Q: What chemical problem does this site pose?

A: The target, a response regulator from the bacterial PVC group, presents hydrophobic side chains and exposed loop backbone among charged residues. A binder has to cover the greasy parts while satisfying any polar groups it buries. All structures and binding outcomes here are computed, and none is measured.

Q: The target sequence is: MAEKLTSVSLWIIEDNPDYRRELTDLLELVDTIECTGSFASYDEVRELFDELELPEIILLDLNLPGTNGLQAISELRRLSPASQVIVITVADHRKTVFDALRAGAAGYLLKSEPFDGIVQHIHEVVSGGIPLSSAVTPFVLDSLKIMPASKTEKNLSDRESEILEMLADGASRGEIASCLSIATTTVDYHLRSVYSKLGVHSTSGAVGKAFRLGLLK

The starting minibinder, 91 residues long, is: SEELVRRLLESMKEGIRRLVAARRRRGYTREGTFLFRAIADGRQYFALVEFGPDNSPSEEVFVFSADDDPDPEIKRALAEELREFLRELNR

Here is the predicted structure of the unmutated complex.
């Protein structure tokens, strides 16, 4: 069967009439996109919902009058689970990216994104994955409290603990790899993580510190 | 549990495979940052993966949960397995 570019049906929900018109006009020039709805608010969509043919993609500004944009994501997911909601918003809202993802957003884009980037991301959402504008990535990582290495004492993973126990029992890296059905480079990767978590530089150091900390009997 | 990690992992791998295939088919050459969502047992996890301009995924991956995660080991296990998977994709 021949692969073809499918036309993607799309709604825009944006209260700024100039941006809404500009984006709608530009998207309608793209052969692979069909803009089937353009709305100033989510409340307008909700009033007309039963009369509308549901789209594959919904571009949603978080800064909307009436119903909160984050709430709109959740409601759209319930009402139209086949529709993918892509947030497109101003830079001042990028700190809400985690909340939008939690609500089920299928993409998070800044309005500063070039138009050809917006088109590319629309097609990428249909194909899988959740695109993020690159400027948003640091806020995602920061919102998750991914701590610098100076945050102390991380628990060993189950796999790290297994490997450490086998080392303490005298197993070689090759024996560990065979036993766990993993590559020796994967064993070495886990060992580097163990060394980092325990603050040591050698197998003997890791085993010794693990006994002192009660991680091994 | 191992079964939970397996289900989440397979969902994330499938998303990554699909995106890689789609980007190669369309000839996209731009760098990109993507999340891959997986849901199991009412819990939502994400893997953050960066793609280079040649549509090769970076082997460094960050895994996080949408909510409080009573078992942080799930995130570590997913990250380990996804890193191996991404290396295989780049082979």

How do they meet?

A: The binder's first strand pairs with a target loop, with binder Leu35 and Thr33 making backbone hydrogen bonds to target Ile130 and Leu132. Its other strands cover hydrophobic target residues, and its first helix lies near target Glu124. Each mutant is compared with the baseline, the best design so far.

Q: What happens with F46N and E80V? Binder Phe46, in the second strand, rests against target Leu101 and Ile130, while Glu80, in the second helix, has no lasting contact.

A: Predicted binding is much weaker. Neither new residue holds the target, and the binder shifts. Losing the ring's hydrophobic cover is a plausible cause, though E80V may contribute.

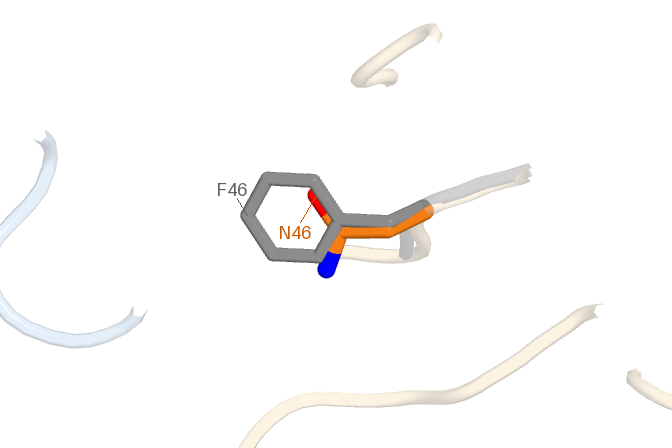
F46N, with the old binder overlaid on the new pose and no target residue near enough to draw; close-ups show old side chains gray, new ones orange and target residues blue. Dashes in these pictures mark polar contacts in a single prediction; the text follows the consensus of the predictions, so the two can differ.

Q: And F34I with F46K? Besides Phe46, this replaces Phe34, a first-strand residue lying against target Glu124, Ile130 and Pro131.

A: Predicted affinity falls sharply, and no reliable pose emerges. Removing both rings and putting a charge by a greasy patch probably undermines the interface, but their shares cannot be separated.

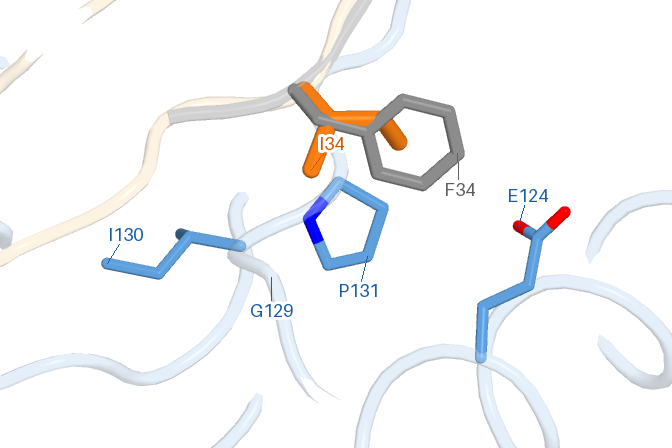
F34I overlaid on the earlier pose, with target Glu124, Gly129, Ile130 and Pro131.

Q: What about P70D, at a binder loop position with no stable target contact?

A: It is predicted to be deleterious. Asp70 makes no contact either, so the interface offers little explanation. Proline may help by stiffening the loop.

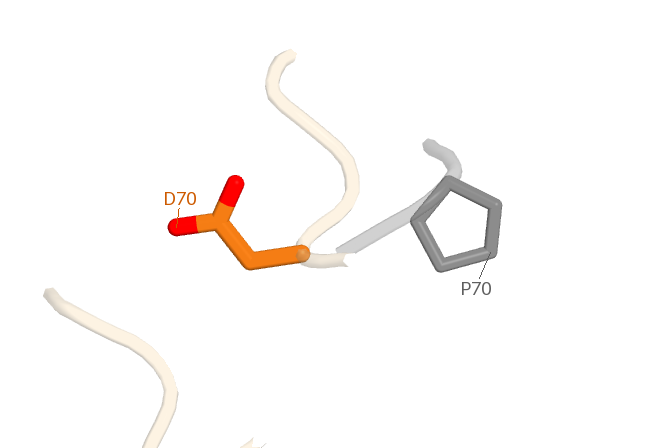
P70D, with the old binder overlaid on the new pose and no target residue within drawing range.

Q: How do R25K and T33V fare? Arg25, in the binder's first helix, forms a salt bridge with target Glu3, and Thr33 touches target Leu132 and Thr137.

A: The mutant underperforms in silico. Lys25 stays beside Glu3 without the salt bridge, and Val33 keeps the backbone bond but loses side-chain contact with Leu132. Either loss could be responsible.

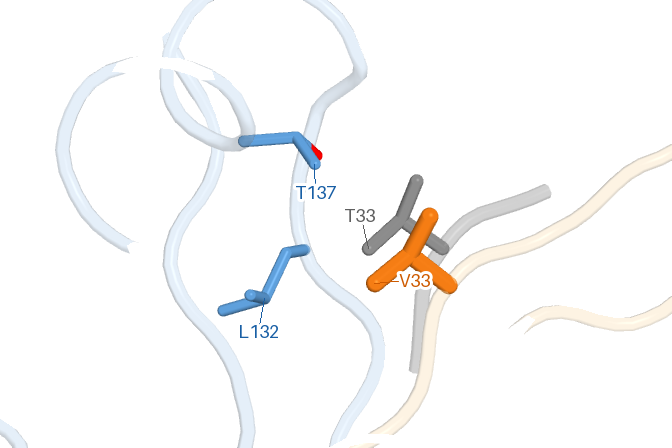
T33V with target Leu132 and Thr137.

Q: What does Y28R do? Tyr28, in a binder loop, leans against target Gln120 and Glu124.

A: Predicted binding is stronger, and this becomes the baseline. Arg28 itself has no persistent contact. The binder repositions, its Gln44 gaining a hydrogen bond to the backbone of target Arg102 while its Arg30 loses a salt bridge to target Asp116. The benefit may come indirectly from that new seating.

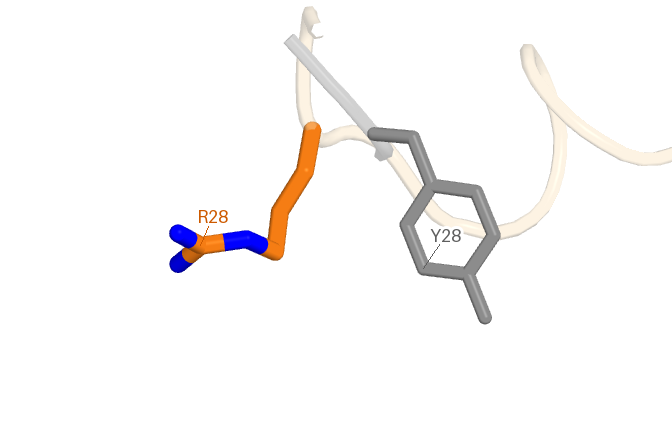
Y28R, with the old binder overlaid on the new pose and no target residue close enough to show.

Q: With Arg28 in place, what of D54Y and E60D, both at binder loop positions without lasting contacts?

A: The pair is expected to reduce affinity greatly. Asp60 gains a salt bridge to target Arg159 and a hydrogen bond to His190, while Tyr54 stays unengaged. The pose moves and binder Gln44 loses its bond, so the new contacts may come at the cost of the earlier fit.

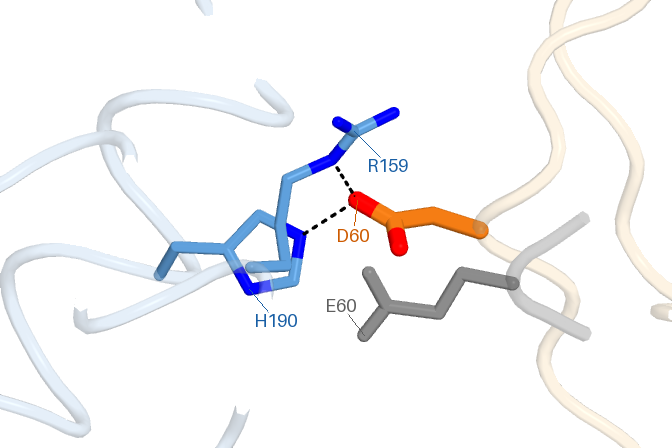
E60D with target Arg159 and His190.

Q: And I39E? Ile39 sits in the binder's first strand without a regular target partner.

A: It is predicted to be neutral and is not kept. Glu39 forms a salt bridge with target Arg77, perhaps gaining only enough to pay for the water both charges shed.

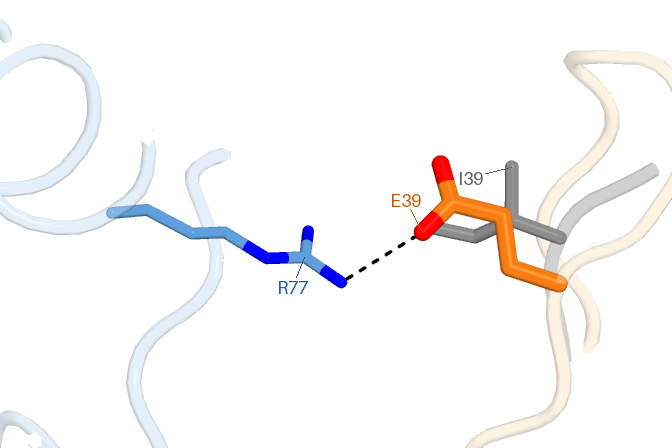
I39E with target Arg77.

Q: What about R30K, where the binder's loop arginine now only grazes target Gln120 and Glu124?

A: Predicted affinity is essentially unchanged, so the baseline stands. The pose shifts and Lys30 has no stable contact, suggesting that the arginine's light touch adds little.

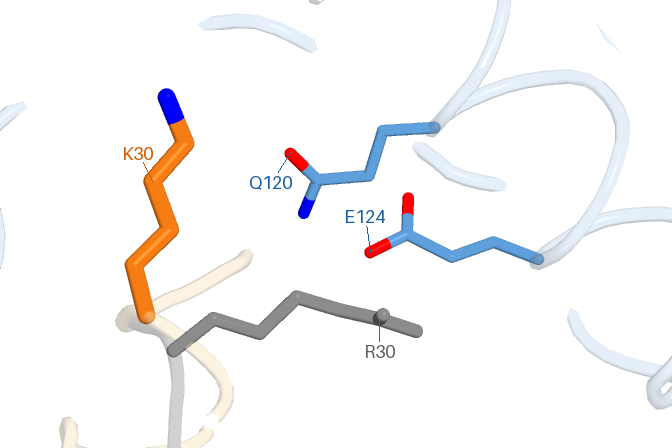
R30K with target Gln120 and Glu124.

Q: How about F36Q with R37Y, in the first strand? Phe36 covers target Gly129. Arg37 hydrogen-bonds to the backbone of target Leu101 and Ala105 and lies along Gly104 and Ile130, near the like charge of Arg77.

A: Predicted binding is far weaker, with no trustworthy pose. Tyrosine probably cannot reproduce arginine's hydrogen bonds to backbone carbonyls, although losing the Phe36 ring could also matter.

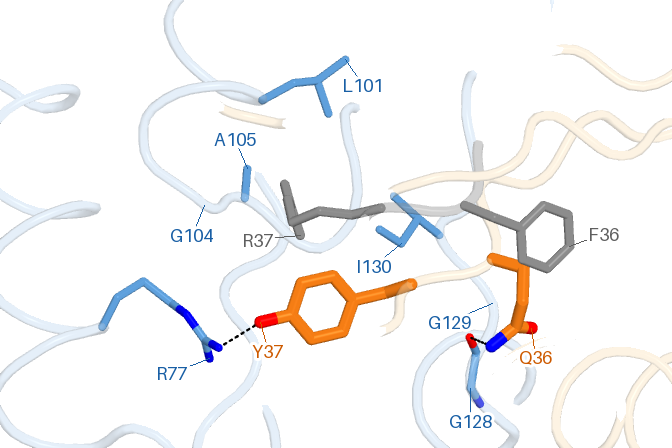
R37Y and F36Q with target Arg77, Leu101, Gly104, Ala105, Gly128, Gly129 and Ile130.

Q: What happens with L35F? Besides its backbone bond, binder Leu35 nestles against target Leu101, Ile130 and Leu132.

A: It underperforms badly in silico. Phe35 keeps those contacts and adds target Val140, yet binder Gln44 loses its bond to Arg102. The larger ring may disturb a closely fitted interface.

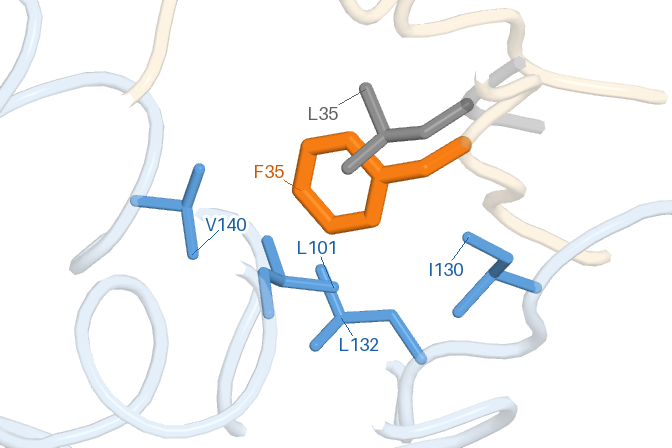
L35F with target Leu101, Ile130, Leu132 and Val140.

Q: And F34H with R37K? Binder Phe34 covers target Glu124, Gly129, Ile130 and Pro131, while Arg37 holds the target's Leu101 and Ala105 backbone.

A: Predicted affinity falls steeply. His34 hydrogen-bonds to Glu124 and still meets Ile130 and Pro131, but Lys37 holds nothing and the pose shifts. Positive charge alone seems unable to replace arginine's branched hydrogen-bonding tip, though the more polar ring at 34 may share the blame.

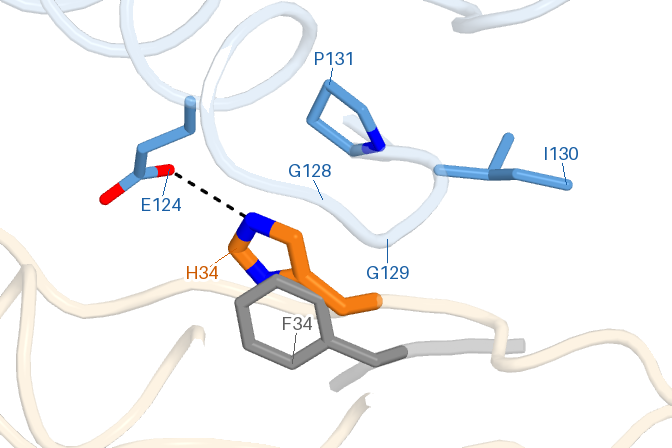
F34H with target Glu124, Gly128, Gly129, Ile130 and Pro131.

Q: What if R37Y, at that same backbone-binding arginine, comes with A66E? Ala66, in a binder loop, touches target Arg102 and bonds to it through its own backbone.

A: The combination is predicted to be strongly deleterious, and no dependable pose results. Loss of Arg37 is again a likely cause, but it is never changed alone, and glutamate might crowd position 66.

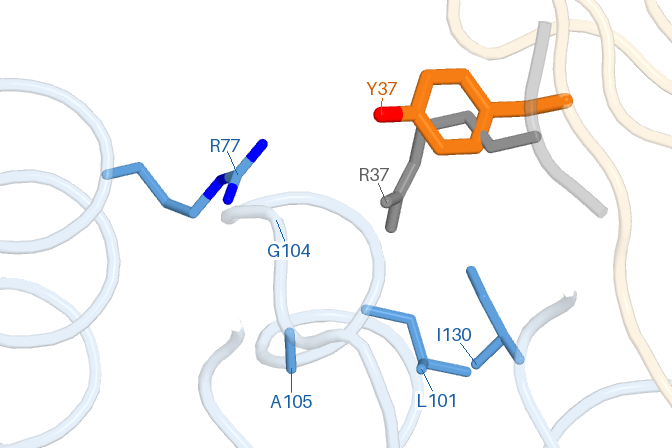
R37Y with target Arg77, Leu101, Gly104, Ala105 and Ile130.

Q: What do L19Q and F62L do? Leu19, in the binder's first helix, brushes target Ser127 and Gly128, and Phe62, in the third strand, meets target Ile146.

A: This mutant outperforms the baseline in silico and replaces it. Gln19 hydrogen-bonds to the backbone of target Glu124 and Gly128, while Leu62 retains Ile146. The pose adjusts, and binder Arg30 bonds to target Gln120. An amide plausibly suits that exposed backbone better than leucine, but neither mutation can take sole credit.

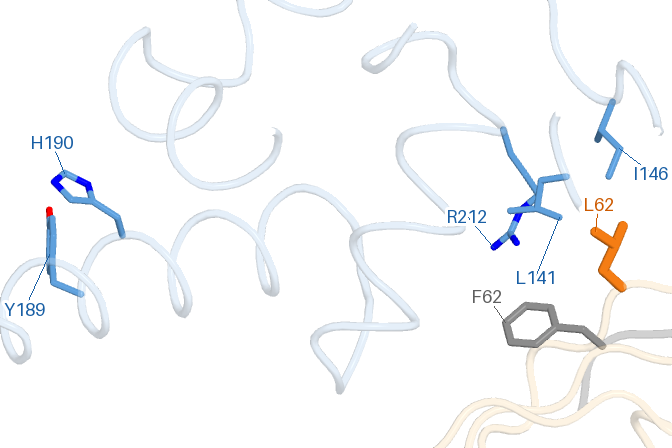
F62L with target Leu141, Ile146, Tyr189, His190 and Arg212.

Q: On that baseline, what about G32A, at a first-strand position with no persistent contact?

A: Predicted binding is about the same, and it is not adopted. Ala32 also stays clear of the target, so the extra methyl seems merely tolerated.

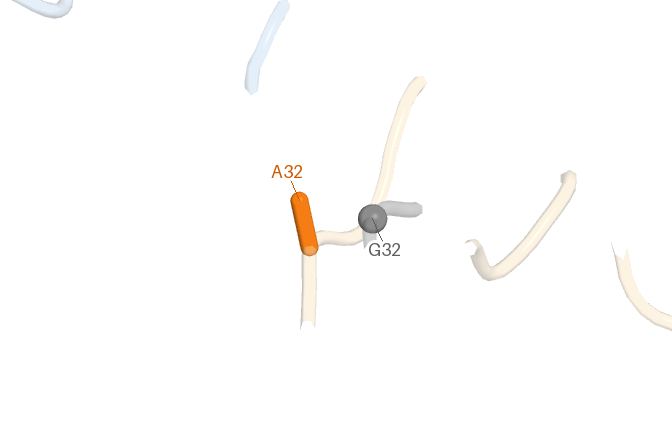
G32A, with no target residue near enough to draw.

Q: And R26L with I39E? Arg26, in the binder's first helix, has no lasting contact now, and Ile39 skims target Arg77.

A: Together they are expected to leave affinity unchanged, so neither is retained. The pose shifts, Leu26 stays unengaged, and Glu39 again pairs with Arg77, apparently to little advantage.

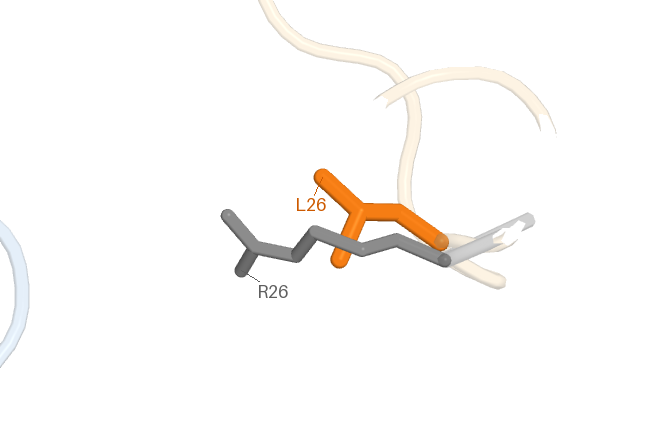
R26L, with the old binder overlaid on the new pose and no target residue close enough to draw.

Q: What of S65G, where the binder's third strand lightly meets target Phe98 and Leu144?

A: Predicted affinity holds level, and the baseline stays. Gly65 keeps the same faint contacts despite a shift in pose, so the serine side chain probably contributes little.

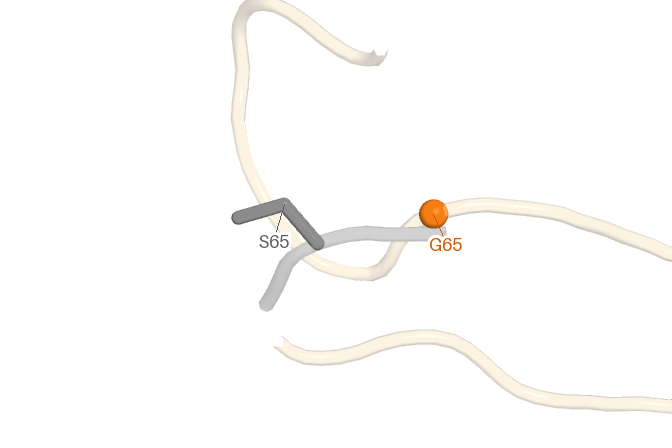
S65G, with no target residue within drawing range.

Q: And E60D alone? Binder Glu60 now just reaches target Gly199 and Lys209.

A: It is predicted to be neutral and is not carried forward. Asp60 forms a salt bridge with Lys209, possibly too exposed to add much. This casts suspicion on D54Y in the earlier pair, although the baseline differs.

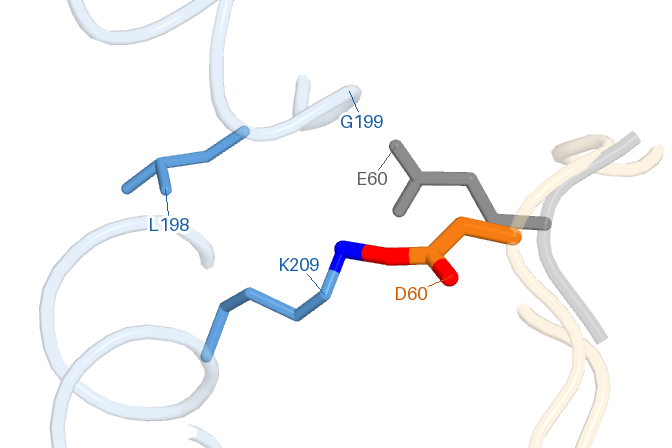
E60D with target Leu198, Gly199 and Lys209.

Q: Which design is best overall?

A: The one carrying Y28R, L19Q and F62L. It has a confidently modelled interface, and its predicted binding is much stronger than the starting design's.

Its sequence is: SEELVRRLLESMKEGIRRQVAARRRRGRTREGTFLFRAIADGRQYFALVEFGPDNSPSEEVLVFSADDDPDPEIKRALAEELREFLRELNR

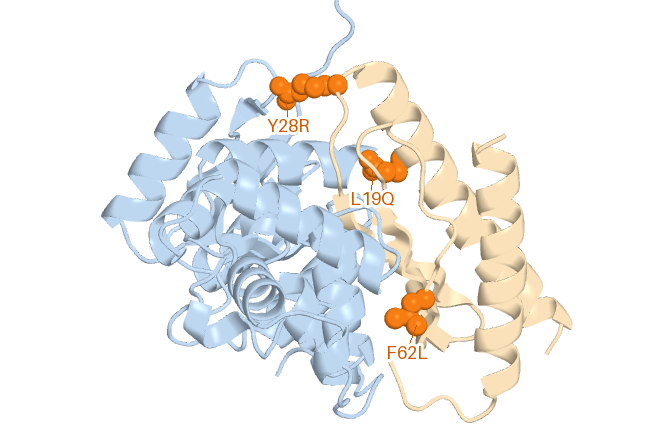
The final complex, with the target pale blue, the binder pale orange and side chains that differ from the start as orange spheres.

Q: What does this target want from a binder?

A: The predictions favor a strand whose positions 33 and 35 pair with the backbone of target Leu132 and Ile130. Around it, they favor leucine at binder position 35, phenylalanines at 34, 36 and 46, and arginine at 37 to hold the Leu101 and Ala105 backbone. Of these side chains, only Leu35 is tested in isolation.

Binder Leu62 and Phe64 extend the hydrophobic cover to target Ile146, Phe98 and Leu144, while Gln19 and Gln44 supply amides for exposed target backbone. At position 28, arginine is preferred to tyrosine, apparently indirectly.

The predictions argue against enlarging Leu35, replacing Arg37 or Pro70, or making the central rings polar. Added salt bridges at the rim, from positions 39 or 60, bring no predicted gain.